Minibinder variants against Exportin-T

Target, an Exportin-T sequence from Clupeocephala: MDEQALLGLNPNADACYRQRALAYFEQLKESQDAWEVCAEALAKGIYSDDHVKFFCFQVLEHQIKYRHGALSALQQQLIRETLMKWLQSQVTPTPKTY

Starting design, an 87-residue minibinder: MSPEERIERLVRKIERAKSDREARRYLFQAADILEARQRQIKKNPLIRRNLKVMVLALRERGKTRNKEQLLEMGRVVLEAYRRIKNA

Structure prediction before any mutation:
Amino acid sequence: MDEQALLGLNPNADACYRQRALAYFEQLKESQDAWEVCAEALAKGIYSDDHVKFFCFQVLEHQIKYRHGALSALQQQLIRETLMKWLQSQVTPTPKTY
Amino acid sequence: MSPEERIERLVRKIERAKSDREARRYLFQAADILEARQRQIKKNPLIRRNLKVMVLALRERGKTRNKEQLLEMGRVVLEAYRRIKNA
């Protein structure tokens, strides 16, 4: 994953960095192995930034929606397992507000 | 009947289904229930996005799966619902 592009995922980043991040993730959505890069990042918890996780989910969504014919049964199973494992690690009881 | 109980019933129907087509219909009904809950989640955008992708993946893959695979996918829907029903 392009580490310099990740700098632009911060909403307070300079416009140059934001544009670079947008271009990177649009290009990543069209890559054949983008699902692997994003699934690995989510599964290993390499990035703590929620913006990175959010865009990884968007890339996976795009790959499934528009490139499902290129994904094998094993690859799609791996994506589902990654999504479930992530959900299991993130779900907490409904928090009290105050 | 609660949405969790409806999904549990649908998973049992998948297991008892006599054809892949019948099992697929039950899986898609279970995915619809999960999607309805996903759309109600407002305070957890990462969870909401994860569930959106999961529902999409289940529907796209379910189009070509056999009964045994559809049953496993139905169990995925049930577990996901149980995790997020109070989110």
């Amino acid at each position: 994953m392009d580490e310099q592009a990740l700098l632009g995922l911060n909403p307070n980043a300079d416009a140059c960095y934001r544009q670079r991040a947008l271009a990177y993730f649009e290009q990543l959505k069209e890559s054949q192995d983008a699902w692997e890069v994003c699934a690995e990042a989510l599964a290993k918890g390499i990035y703590s930034d929620d913006h990175v996780k959010f865009f990884c989910f968007q890339v996976l969504e795009h790959q499934i929606k528009y490139r499902h014919g290129a994904l094998s049964a094993l690859q799609q199973q791996l994506i589902r397992e990654t999504l479930m494992k992530w959900l299991q690690s993130q779900v907490t009881p409904t928090p009290k507000t105050y | 009947m609660s949405p969790e109980e409806r999904i549990e019933r649908l998973v049992r129907k998948i297991e008892r289904a006599k054809s892949d087509r019948e099992a697929r219909r039950y899986l898609f009904q279970a995915a619809d229930i999960l999607e309805a809950r996903q759309r109600q989640i407002k305070k957890n955008p990462l969870i909401r996005r994860n569930l959106k992708v999961m529902v999409l993946a289940l529907r796209e893959r379910g189009k070509t799966r056999n009964k045994e695979q559809l049953l496993e996918m139905g169990r995925v829907v049930l577990e996901a619902y149980r995790r997020i029903k109070n989110a």

The site on the target is mostly helical. Its hydrophobic surface includes F54, F57, L60, I64, L83, M84, W86 and L87, bordered by polar residues such as E61, K65, Q76, R80 and Q88. The binder lays helix 3 along this surface, while helix 4 meets target M84, L87 and Q88. All structures and binding effects here are computed, not measured. Each candidate is compared with its parent, the best design at that point.

The first candidate is K43A+R61L. Binder K43 sits in a loop with no lasting target contact, and R61, on helix 3, rests against target Q76. The prediction is that the pair weakens binding. The candidate has no reliably modelled position on the target. Leucine may be a poor partner for a polar glutamine, but the two mutations are not tested separately.

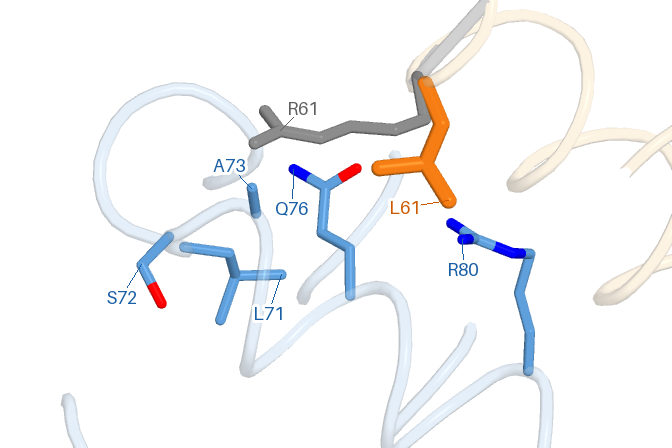
R61L overlaid on the parent's pose near target A73, Q76 and R80, with the old side chain gray, the new one orange and target residues blue. Dashes in these pictures mark polar contacts in a single prediction; some don't hold up in repeat predictions, and the text doesn't count them.

L56F changes a helix 3 leucine that touches target E61, I64 and K65. The predicted hold on the target is looser. Where the new side chain would sit is uncertain, though a rigid aromatic ring may be too bulky for the space leucine fills.

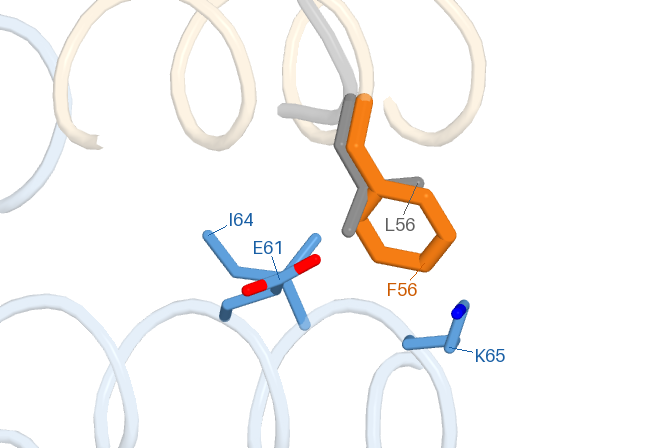
L56F overlaid on the parent's pose, with target E61, I64 and K65.

M54V replaces a helix 3 methionine lying against target L83 and M84. The mutation is predicted to weaken binding, and no dependable bound structure emerges. Valine is shorter and branches next to the backbone, so it may both fall short of this hydrophobic patch and suit the helix less well.

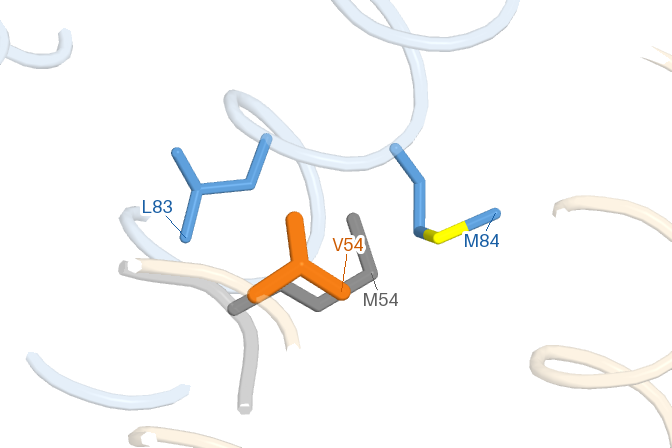
M54V beside target L83 and M84.

R49M+K52Y changes two helix 3 residues that each form a salt bridge with target E61. Binder R49 also lies across target F54 and F57. The expectation is that this pair weakens binding. The new contacts cannot be assigned, but losing both positive charges beside the glutamate is a plausible cause.

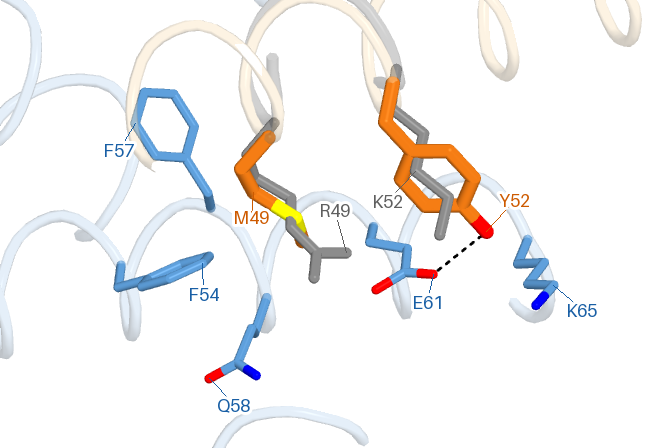
R49M+K52Y with target F54, F57, Q58, E61 and K65.

In E60W+A87T, binder E60 on helix 3 starts out against target I64, while the terminal A87 makes no persistent contact. The computed effect is a looser hold, with no settled placement of the binder. Tryptophan may be hard to accommodate here, although a contribution from A87T cannot be excluded.

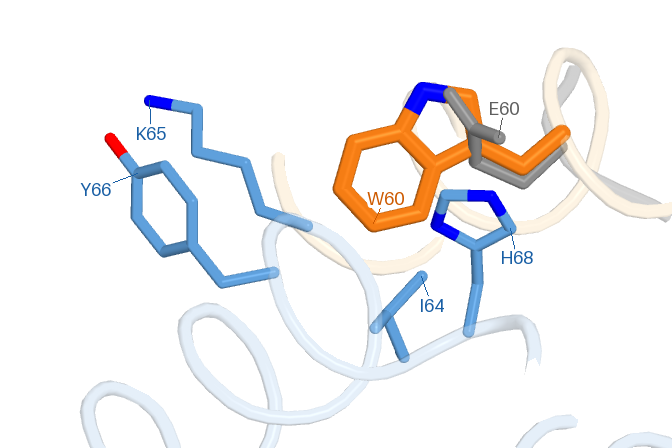
E60W overlaid on the parent's pose, with target I64, K65, Y66 and H68.

L46A+I47L alters neighbors on helix 3. Binder L46 nestles among target D50, K53, F54, F57 and W86, and binder I47 touches target L87 and V91. Together the mutations are predicted to weaken binding. The resulting complex is uncertain. Alanine probably leaves a gap among the target's aromatic rings, though the altered shape at position 47 could also matter.

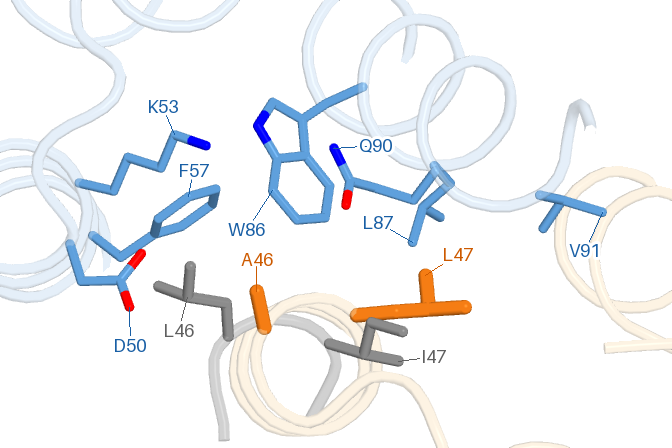
L46A+I47L with target D50, K53, F57, W86, L87 and V91.

E60L changes only the binder glutamate next to target I64. The modelling suggests that it weakens binding, and gives no trustworthy view of the new contacts. Leucine looks like a natural partner for isoleucine, so the old contact does not explain the result. Taken with the tryptophan candidate, it may mean that this position prefers a polar or acidic side chain.

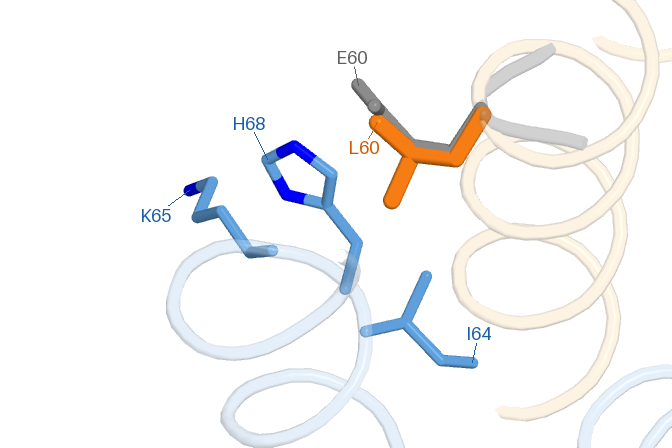
E60L overlaid on the parent's pose, with target I64, K65 and H68.

N50Q lengthens a helix 3 asparagine that fits against target F57, L83 and W86 and hydrogen bonds to the L83 backbone. The modelled grip on the target is looser. No clear binding arrangement results. The extra methylene could carry the amide past the spot where it can make that bond.

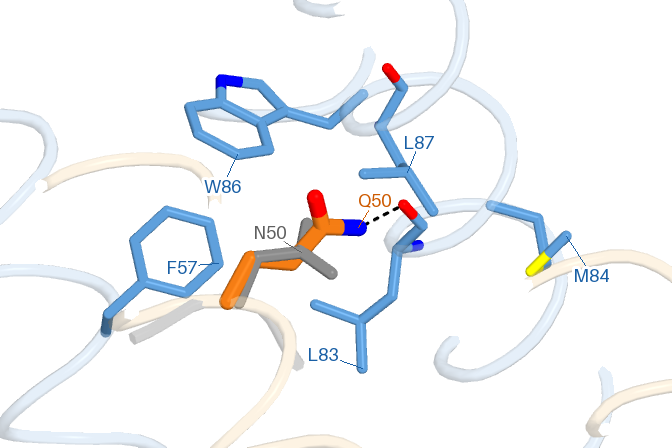
N50Q among target F57, L83, M84, W86 and L87.

N50F puts an aromatic ring in place of the same asparagine, beside target F57, L83 and W86. It is predicted to weaken binding, and the binder's placement is again unresolved. The ring cannot supply the hydrogen bond to the target backbone. Both mutations at position 50 are consistent with a snug site that needs a small polar group.

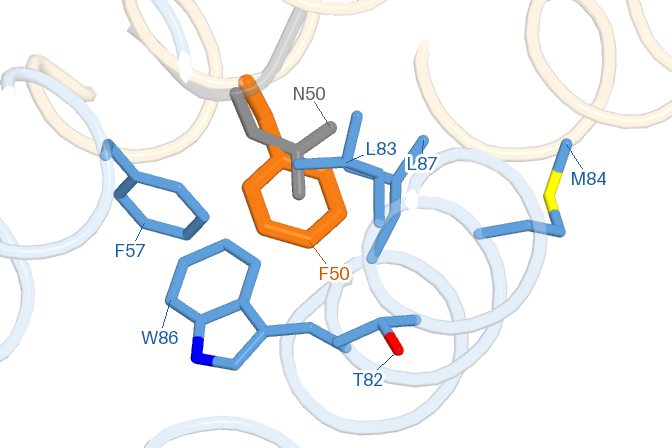
N50F overlaid on the parent's pose, with target F57, L83, W86 and L87.

I47N+R83L changes binder I47, which touches target L87 and V91, and binder R83 on helix 4, which touches target L87 and Q88. The expected result is weaker binding. The new interface cannot be described with confidence. A polar asparagine may sit poorly against the hydrophobic partners of position 47, but this candidate does not separate that from R83L.

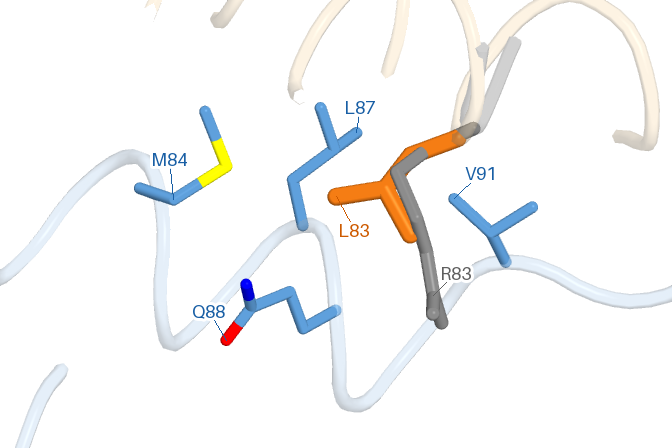
R83L overlaid on the parent's pose, with target M84, L87, Q88 and V91.

M54L+I84V is also made from the starting design. Binder M54 contacts target L83 and M84, and binder I84, on helix 4, contacts target L87. The predicted hold is much tighter, and this candidate becomes the parent. Both new residues keep the old partners, while binder V76 and A80 now also meet target M84. The reshaped side chains may let helix 4 settle closer to the target. Leucine also reaches farther than the valine tried at position 54 and suits a helix better, but neither mutation can be credited alone.

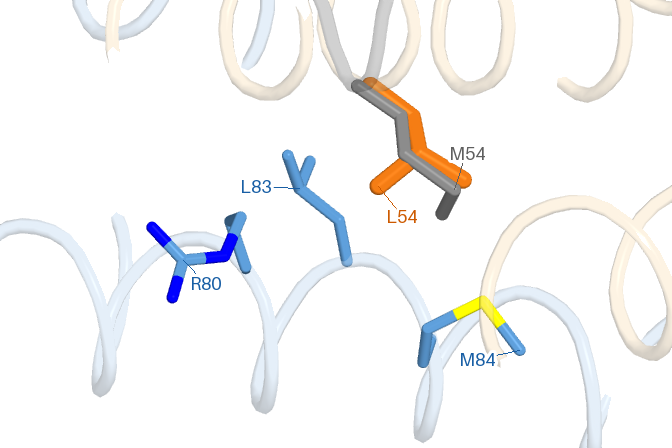
M54L with target R80, L83 and M84.

R49K exchanges the binder arginine that covers target F54 and F57 and pairs with target E61. It is predicted to strengthen binding and is carried forward. Lysine keeps the aromatic contacts and the salt bridge, and also touches target Q58. Its slimmer tip may fit this space better while supplying the same charge.

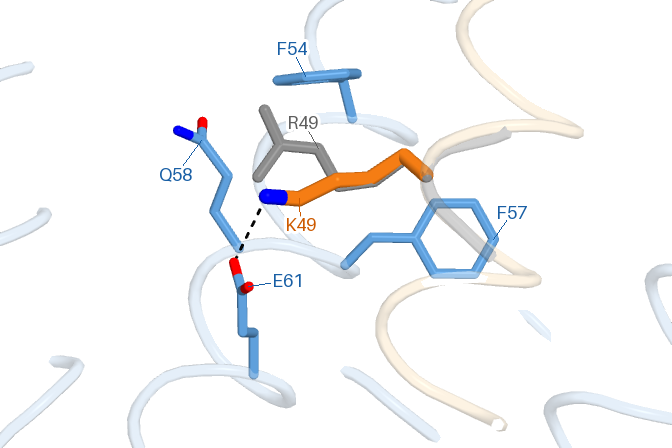
R49K with target F54, F57, Q58 and E61.

V76D places an acid on helix 4, where valine leans on target M84. The prediction is that it greatly strengthens binding, and it joins the parent. Aspartate stays against target M84 and adds a salt bridge with target R80, which probably accounts for the gain. Elsewhere, binder R61 picks up contact with target Q76, binder A57 loses contact with target R80, and binder E79 loses its hydrogen bond to target Q88.

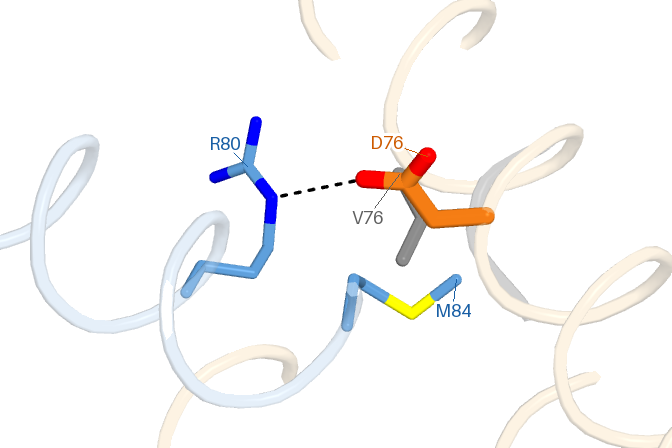
V76D with target R80 and M84.

R83V shortens a binder arginine that, in this parent, touches target L87, Q88, V91 and P93 and hydrogen bonds to the backbones of Q88 and V91. The computed hold is about the same, so the parent stays. Valine still meets target L87, Q88 and V91. Binder N50 gains contact with target L83 and L87, and binder L51 with target L87. This added packing may offset the lost hydrogen bonds.

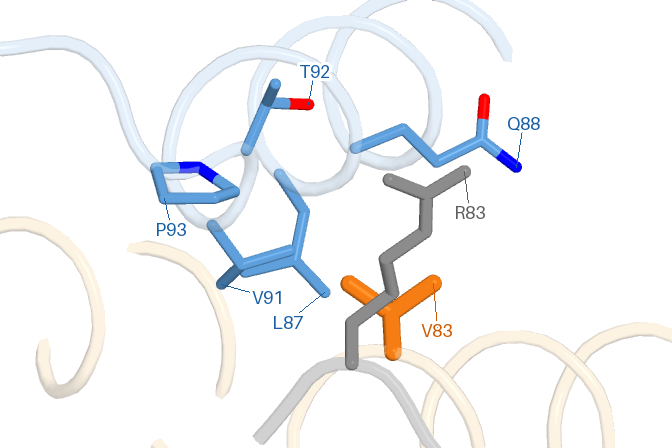
R83V with target L87, Q88, V91, T92 and P93.

L46W+K49I changes the binder leucine surrounded by target D50, K53, F54, F57 and W86, along with the lysine that touches target F54, F57 and Q58 and pairs with target E61. The combination is predicted to weaken binding severely, and it yields no credible bound arrangement. Tryptophan may overfill the leucine's pocket, and isoleucine cannot form the salt bridge. Either or both could be responsible.

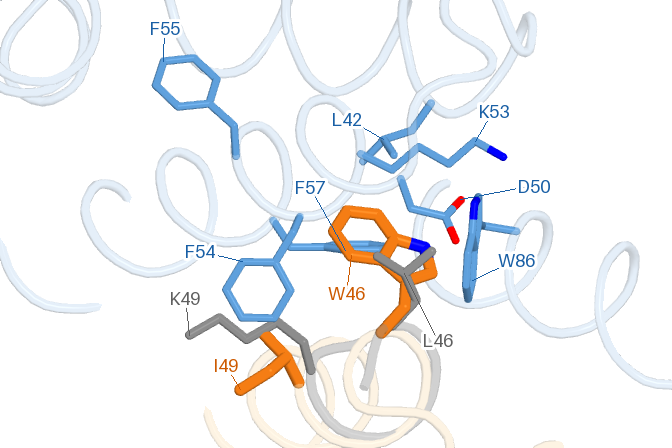
L46W+K49I overlaid on the parent's pose, with target D50, K53, F54, F57 and W86.

R61E+R83I replaces two binder arginines. R61 rests on target Q76, and R83 contacts target L87, Q88, V91 and P93, with hydrogen bonds to the target backbone. The expectation is that the pair strengthens binding, and the candidate becomes the parent. Binder E61 keeps the contact with target Q76 and forms a salt bridge with target R80, while binder I83 lies against target L87, Q88 and V91. Binder N50 also gains contact with target L87, and binder R65 reaches target A73 and hydrogen bonds to its backbone. Swapping a positive charge for a negative one near target R80 is a plausible benefit, and one that leucine at position 61 could not offer, but neither mutation is tested alone.

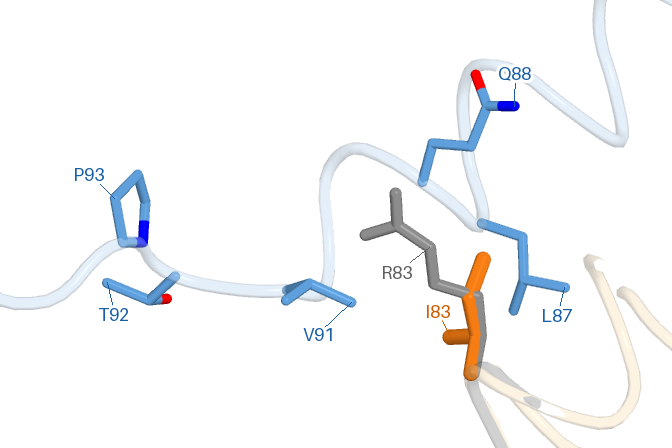
R83I with target L87, Q88, V91, T92 and P93.

K67A trims a helix 4 lysine that has no consistent contact with the target. The predicted hold is neither clearly tighter nor looser, and the parent is kept. Alanine makes no stable contact either, as expected for a position away from the interface.

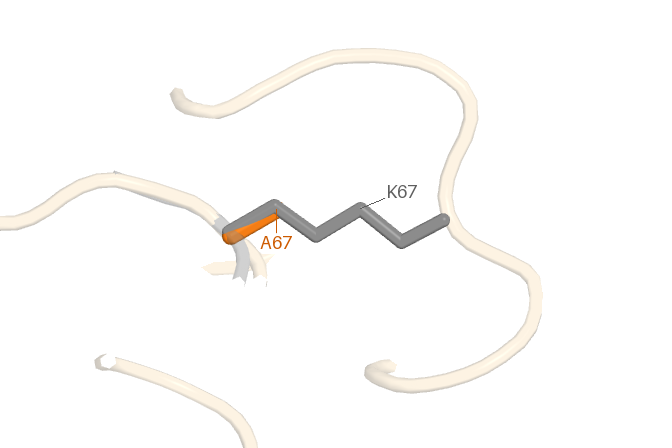
K67A, with no target residue near enough to be drawn.

The best design overall carries R49K+M54L+R61E+V76D+R83I+I84V. It is predicted to bind far more strongly than the starting design, and its interface is modelled with confidence.

Final sequence: MSPEERIERLVRKIERAKSDREARRYLFQAADILEARQRQIKKNPLIRKNLKVLVLALREEGKTRNKEQLLEMGRDVLEAYRIVKNA

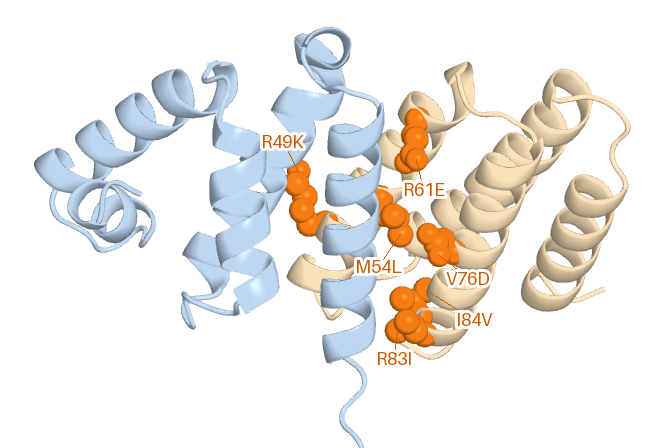
The whole final complex, with the target pale blue, the binder pale orange and the side chains that differ from the start as orange spheres.

For this target, the predictions favor a hydrophobic core of moderately sized side chains. On binder helix 3, L46 fits among target F54, F57 and W86, V53 and L56 cover the stretch around target L60 and I64, and L54 meets target L83 and M84. Asparagine is favored at binder position 50, where it hydrogen bonds to the target L83 backbone. On helix 4, A80, I83 and V84 extend the packing over target M84, L87 and V91, although position 83 does about as well with valine as with arginine.

Around that core, the predictions favor complementary charges: lysines at binder positions 49 and 52 for target E61, and acids at binder positions 61 and 76 for target R80. They disfavor larger residues at binder position 50, valine at 54, phenylalanine at 56 and a hydrophobic replacement for E60. Less certainly, because the evidence comes from paired mutations, they also disfavor a much smaller or larger residue at 46, a polar one at 47, and loss of the positive charges facing target E61.